# Designing a minibinder against archaeal PreQ(1) synthase

The target is an archaeal PreQ(1) synthase, or possibly one domain of it. The site considered here spans helix, strand and loop, and mixes hydrophobic side chains with charged ones.

Target sequence: MTVLKINKRVLKKIINPSLEPYEIEIDAPEFTFYGAKNQPDYATITITMIPEKSIIELKSLKVYLQQYRNQIASYERVINVIYDDLTHVYKPKRLLIEMKFKPRGGITSKLAIDSFERELFIERER

Starting binder sequence: MSESEFRAEVRSKLRAANAAYRSAMARLGSGGNGEAKDQVWENLESTLKALKREVDSWYEARRQ

Folding the sequences together gives this model.
Amino acid sequence: MTVLKINKRVLKKIINPSLEPYEIEIDAPEFTFYGAKNQPDYATITITMIPEKSIIELKSLKVYLQQYRNQIASYERVINVIYDDLTHVYKPKRLLIEMKFKPRGGITSKLAIDSFERELFIERER
Amino acid sequence: MSESEFRAEVRSKLRAANAAYRSAMARLGSGGNGEAKDQVWENLESTLKALKREVDSWYEARRQ
Repeated sequence: MTVLKINKRVLKKIINPSLEPYEIEIDAPEFTFYGAKNQPDYATITITMIPEKSIIELKSLKVYLQQYRNQIASYERVINVIYDDLTHVYKPKRLLIEMKFKPRGGITSKLAIDSFERELFIERER
Repeated sequence: MSESEFRAEVRSKLRAANAAYRSAMARLGSGGNGEAKDQVWENLESTLKALKREVDSWYEARRQ
């Protein structure tokens, strides 16, 4: 059993200054972790958020994502931990996490979790 | 219809709802249209709730 050592408490919030809905898109192009022992994987993470009360403090997001650098986990485990942590801390109206991996053996992988879709099928995914 | 086909249709409707939301928000621009923007958001929320009811109904019909 591999346990990710990720501390979501490093994530900081900023008060959302807007009364009107809007969309935030954040790209983190240098995300990396070990998809298997001795197998570093590189990805771009795109975070799309429609905020409620809180928005992401970007320096703390960088610190949060850097925690994955030396962790060993499946692609699916990593994206779910990121999704769960950001949902817990920011409680957004919408959260979309996309991870697009650099090619391996000529194959490119993309994983995504969209809160709109997940909430529609939550009872059916478990 | 199969479950995978049903899910694909729901995902297609979700993408259309998101596109309509973004288009409506773009037409309102950056200026002080707060009430109108709230209504656009509420329309999206209503659509998502209707999609949720559609999903629940489809699975309920298959429970027998």

The starting design was a 64-residue minibinder with two helices joined by a loop, and it could not be placed on the target with confidence. All structures and binding outcomes described here were computed, not measured. Each mutant was made from, and compared with, the current lead, meaning the best design up to that point.

## Leu51Lys

Leu51Lys, in the binder's second helix, ranked worse than the starting design and was dropped. The change replaced a hydrophobic side chain with a positively charged one. Neither design had a reliable position on the target, so contacts could not explain the result.

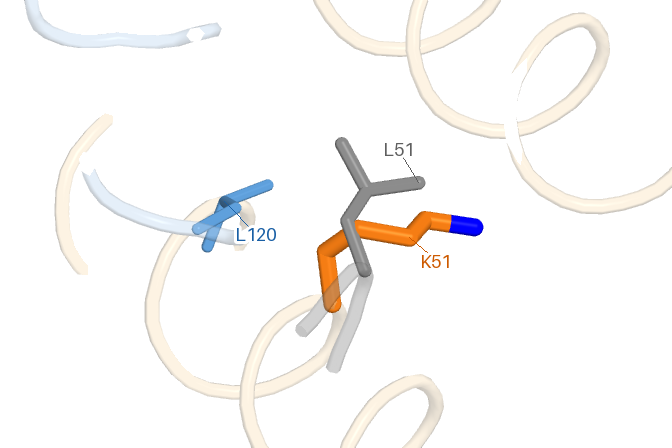
Leu51Lys near target Leu120, with the old side chain in gray, the new one in orange and the target residue in blue. In every panel, a dashed line is a polar contact in that particular model; only those that persist from model to model count as bonds in the text.

## Arg11Gly

Arg11Gly, in the first helix, underperformed in silico, and the starting design remained the current lead. Placement was uncertain both before and after the change. Glycine tends to destabilize helices, which may have contributed, but there were no dependable contacts to interpret.

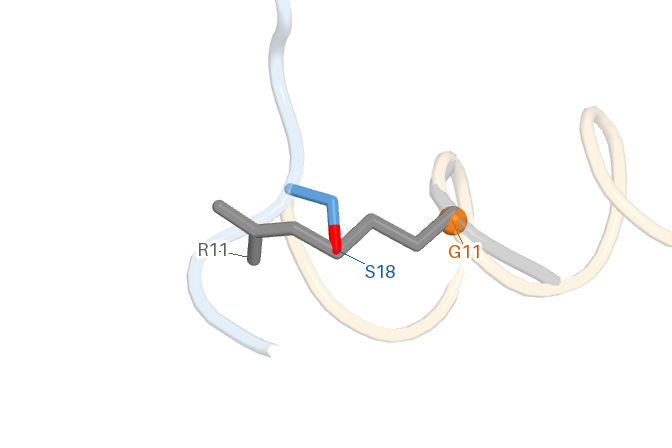
Arg11Gly with target Ser18, the old binder superimposed on the new pose.

## Asn18Thr

With Asn18Thr in the first helix, the modelled interface improved greatly, and this mutant became the current lead. The binder now took up a defined position, with Thr18 resting against target Arg94 and Phe116. Threonine has a methyl group that asparagine lacks, which plausibly suited a spot between an aromatic ring and the long side chain of an arginine.

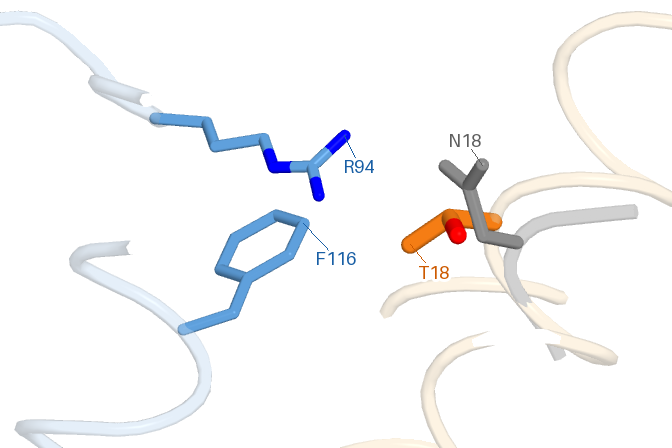
Asn18Thr beside target Arg94 and Phe116.

## Gly32Arg

The loop change Gly32Arg left the ranking essentially unchanged and was not kept. Gly32 had made no lasting contact with the target, and the arginine only grazed target Glu20. Opposite charges meeting so loosely apparently added little.

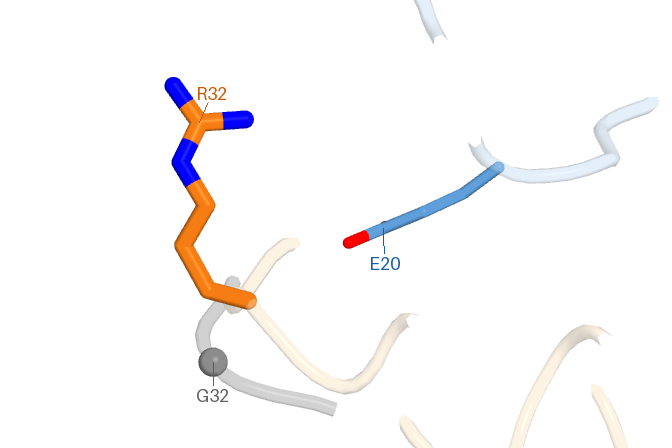
Gly32Arg with target Glu20.

## Val10Lys

Val10Lys, in the first helix, was expected to hurt binding and was set aside. Val10 had lain against target Phe121, whereas lysine merely brushed that ring and target Leu120. Elsewhere, binder Arg11 and Val55 gained contact with target Phe121 and Leu120 respectively, binder Arg15 formed a salt bridge with target Glu117, and binder Tyr59 left Phe121. A long, charged side chain was probably a poor match for this hydrophobic patch.

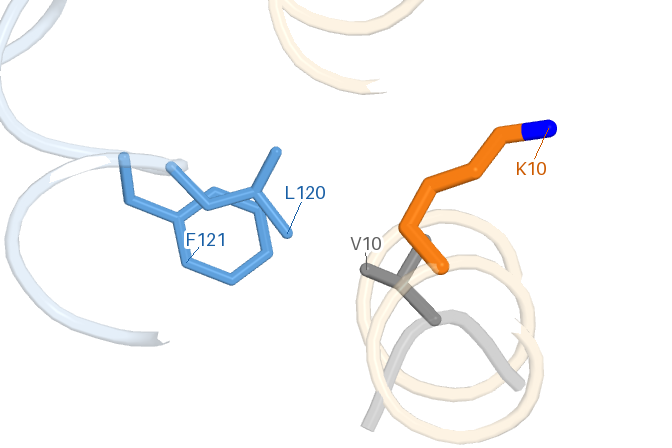
Val10Lys beside target Leu120 and Phe121.

## Val10Ser

Val10Ser ranked about level with the current lead, so valine stayed. Serine preserved the contact with target Phe121. Binder Arg11, Val55 and Tyr59 changed their contacts just as they had with lysine, so those shifts were unlikely to explain the lysine result. Together, the two mutants suggested that compactness mattered more than hydrophobicity at position 10.

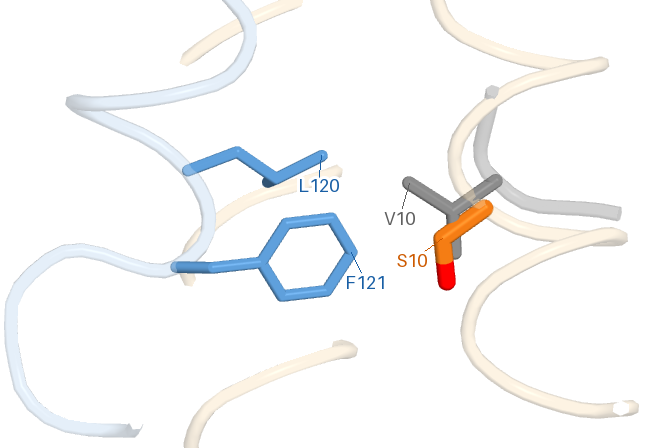
Val10Ser beside target Leu120 and Phe121.

## Thr18Trp and Tyr59Ile

Combining Thr18Trp in the first helix with Tyr59Ile in the second made the modelled interface deteriorate sharply, and neither change was kept. Thr18 had touched target Arg94 and Phe116, while Tyr59 had touched target Phe121 and Arg124. The mutant could no longer be placed reliably. Tryptophan may have been too bulky, or isoleucine too short to replace the tyrosine ring, but the two effects could not be separated.

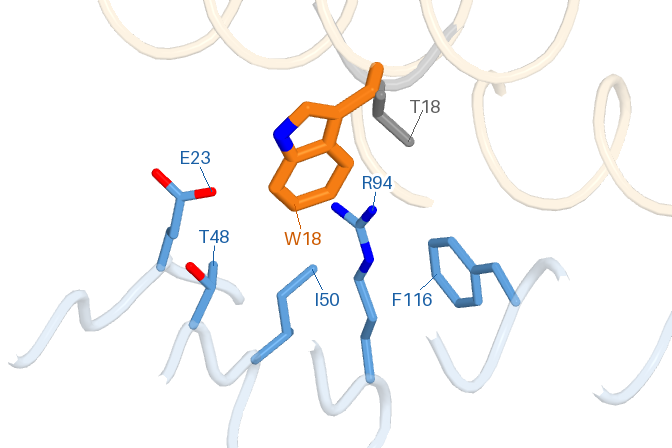
Thr18Trp among target Glu23, Thr48, Ile50, Arg94 and Phe116.

## Tyr21Phe

Tyr21Phe, in the first helix, outperformed the current lead in silico and was carried forward alongside Asn18Thr. Both rings sat against target Ile50, so the contacts did not account for the gain. One possibility is that removing the hydroxyl avoided the cost of partly burying a polar group beside a hydrophobic residue.

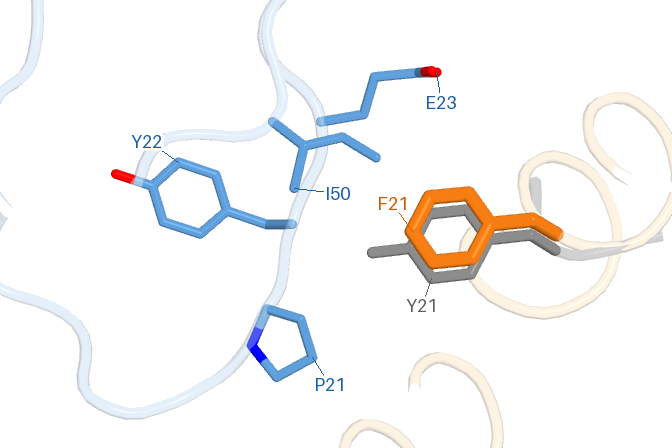
Tyr21Phe with target Pro21, Tyr22, Glu23 and Ile50.

## Trp41Leu and Leu48His

The mutant carrying Trp41Leu and Leu48His, both in the second helix, ranked far better and became the current lead. Leu41 retained the tryptophan's contacts with target Pro21, Ile50 and Lys93 but did not reach Phe116. Leu48 had touched only target Phe116. His48 kept that contact, added a hydrogen bond to the Phe116 backbone, and extended to target Glu119 and Leu120.

The first helix adjusted too. Binder Arg11 came to lie against target Phe121, and Thr18 lost target Phe116 while gaining a hydrogen bond to target Arg94. Binder Arg22 was no longer close to the like charge of Arg94, and binder Met25 left target Pro21. Histidine's ability to combine ring packing with hydrogen bonding offered a plausible explanation, but neither change was tested alone, so the credit belonged to the pair.

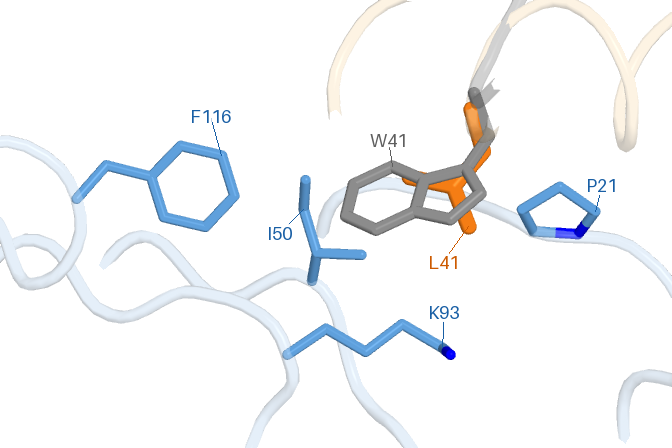
Trp41Leu among target Pro21, Ile50, Lys93 and Phe116.

## Arg22Met

Arg22Met, in the first helix, was expected to hurt binding severely and was rejected. Arg22 had both leaned against target Glu23 and formed a salt bridge with it. Methionine, long but uncharged, kept only the packing. This pointed to the charge pairing as the valuable part of the interaction.

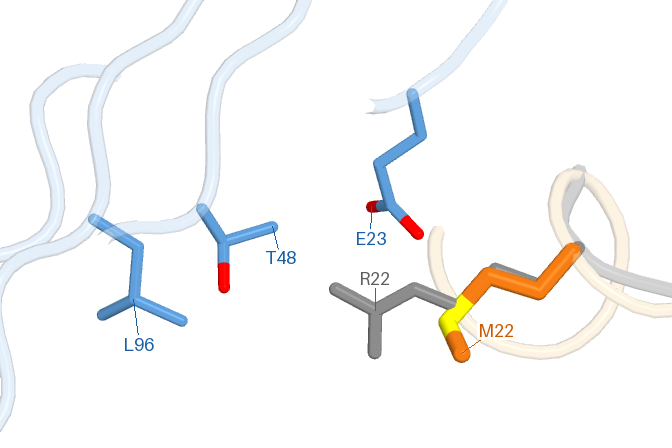
Arg22Met with target Glu23, Thr48 and Leu96.

## Arg22Thr and His48Tyr

Together, Arg22Thr and His48Tyr underperformed by a wide margin in silico, leaving the current lead in place. Thr22 made a hydrogen bond to target Glu23 in place of the salt bridge. Tyr48 still touched target Phe116, Glu119 and Leu120 but lacked the backbone hydrogen bond. Binder Met25 regained target Pro21, while binder Arg11 and Leu41 lost target Phe121 and Ile50 respectively. Given the Arg22Met result, the missing charge probably contributed, and the tyrosine's share remained unknown.

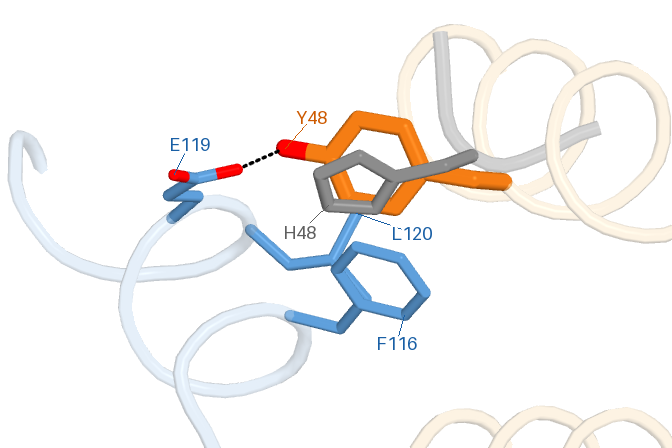
His48Tyr beside target Phe116, Glu119 and Leu120.

## Arg11Glu and Leu14Tyr

With Arg11Glu and Leu14Tyr in the first helix, the modelled interface deteriorated greatly, and both were discarded. Arg11 had contacted target Phe121 and formed a salt bridge with target Glu117. Glu11 lost both interactions and set its own negative charge against Glu117.

Tyr14 kept the leucine's contacts with target Phe116 and Glu117 and added hydrogen bonds to target Arg94 and Asp114, while binder Thr18 lost its hydrogen bond to Arg94. Charge repulsion and competition for Arg94 were both plausible causes. Whichever dominated, the new hydrogen bonds did not compensate.

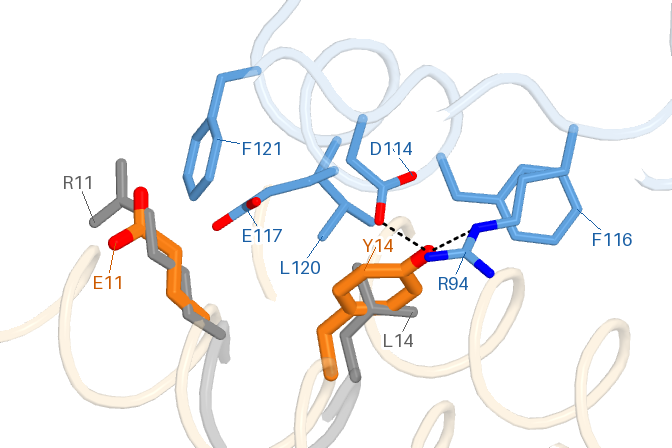
Leu14Tyr and Arg11Glu with target Arg94, Asp114, Phe116, Glu117, Leu120 and Phe121.

## Leu44Ile

Leu44Ile, in the second helix, ranked far worse, so leucine was retained. Leu44 had nestled against target Phe116, and with isoleucine the binder had no dependable placement. The two side chains are isomers, but isoleucine branches closer to the backbone. The result suggested that this position depended on shape as well as hydrophobicity.

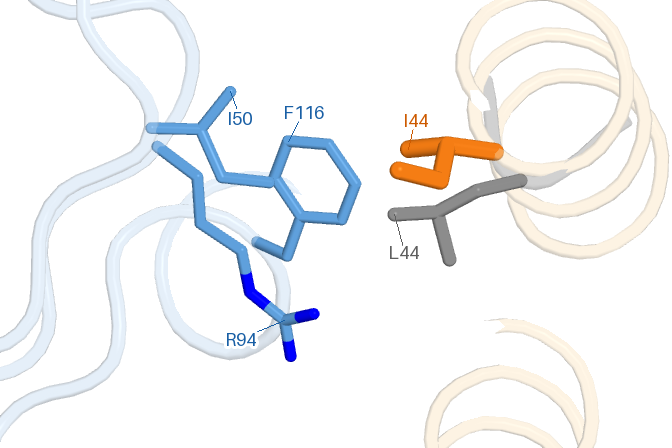
Leu44Ile overlaid on the earlier design's pose, with target Ile50, Arg94 and Phe116.

## Lys13Glu and His48Arg

Lys13Glu in the first helix, paired with His48Arg in the second, was expected to hurt binding greatly and was not adopted. Position 13 made no persistent target contact with either side chain. Arg48 touched target Phe116 and formed a salt bridge with target Glu119, but gave up the backbone hydrogen bond and the contact with target Leu120.

Elsewhere, binder Tyr59 gained target Phe121 as Arg11 lost it, Thr18 lost its hydrogen bond to target Arg94, and Leu41 left target Ile50. The contacts made position 48 the likelier cause, although an indirect effect of the charge reversal at position 13 could not be excluded.

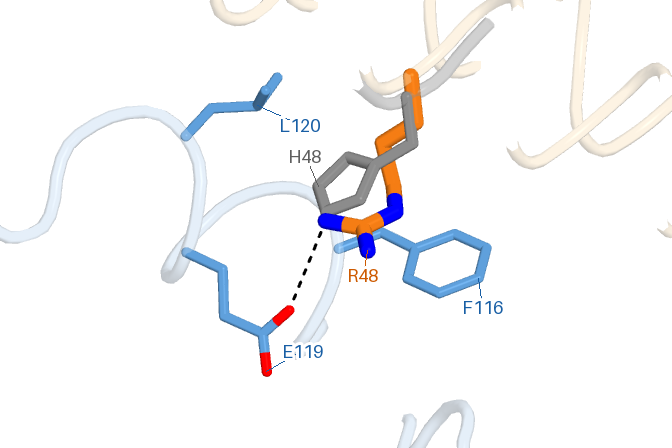
His48Arg beside target Phe116, Glu119 and Leu120.

## Tyr59Ala

Tyr59Ala, near the end of the second helix, underperformed heavily in silico and was dropped. Tyr59 had lain against target Arg124, and trimming it to a methyl group left the binder's position uncertain. Aromatic rings often pair favorably with arginine. A need for that ring would also fit the earlier mutant containing Tyr59Ile.

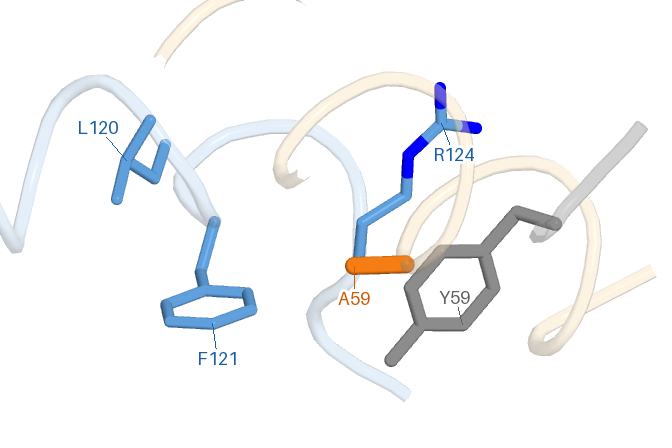
Tyr59Ala overlaid on the earlier design's pose, with target Leu120, Phe121 and Arg124.

## Arg7Glu

Arg7Glu, early in the first helix, ranked far worse and was not kept. Arg7 had rested on target Phe121 and hydrogen-bonded to the backbone of target Arg124. With glutamate, no reliable binding arrangement emerged. Being shorter and unable to donate a hydrogen bond when charged, glutamate probably could not fill either role.

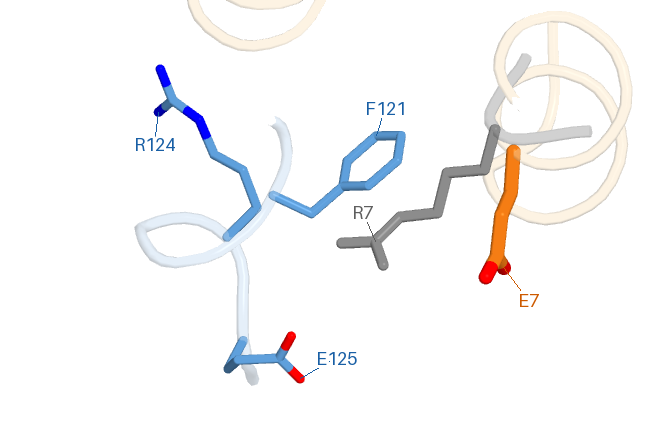
Arg7Glu overlaid on the earlier design's pose, with target Phe121, Arg124 and Glu125.

## The resulting design

The best design carried Asn18Thr, Tyr21Phe, Trp41Leu and Leu48His. It ranked far better than the start and had a confidently predicted interface involving both helices.

Final binder sequence: MSESEFRAEVRSKLRAATAAFRSAMARLGSGGNGEAKDQVLENLESTHKALKREVDSWYEARRQ

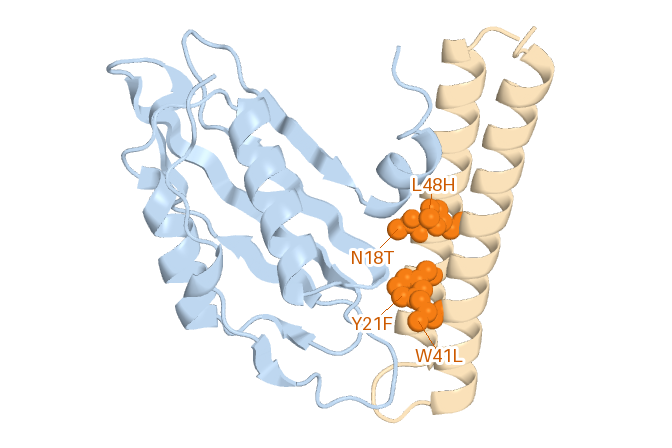
The whole final complex, with the target in pale blue, the binder in pale orange and the side chains that differ from the start as orange spheres.

## What this target wants from a binder

The predictions favored close packing around target Phe116, Leu120 and Phe121. Binder Leu14 and Leu44 met Phe116, Leu51 met Leu120, and Val10 and Val55 met Phe121. Position 44 strongly preferred leucine to isoleucine, whereas position 10 accepted either valine or serine. Beside target Ile50, phenylalanine was favored over tyrosine at binder position 21. Leu41 and His48 were favored as a pair, with the histidine hydrogen-bonded to the target backbone.

Around this core, the predictions favored a compact threonine at binder position 18 facing target Arg94, arginine at 22 paired with target Glu23, and arginine at 7 and tyrosine at 59 engaging target Arg124. Arginine at 11, opposite target Glu117, had less direct support. Binder Lys37, Lys52 and Asp56 formed modelled salt bridges with target Glu20, Glu123 and Arg124 respectively, but were never varied.

The predictions argued against a long, charged residue at binder position 10, loss of the positive charge at 22, isoleucine at 44, loss of the ring at 59, and an acidic residue at 7. Glutamate at 11, tryptophan at 18, and tyrosine or arginine at 48 also looked best avoided, although each was tested only alongside another change.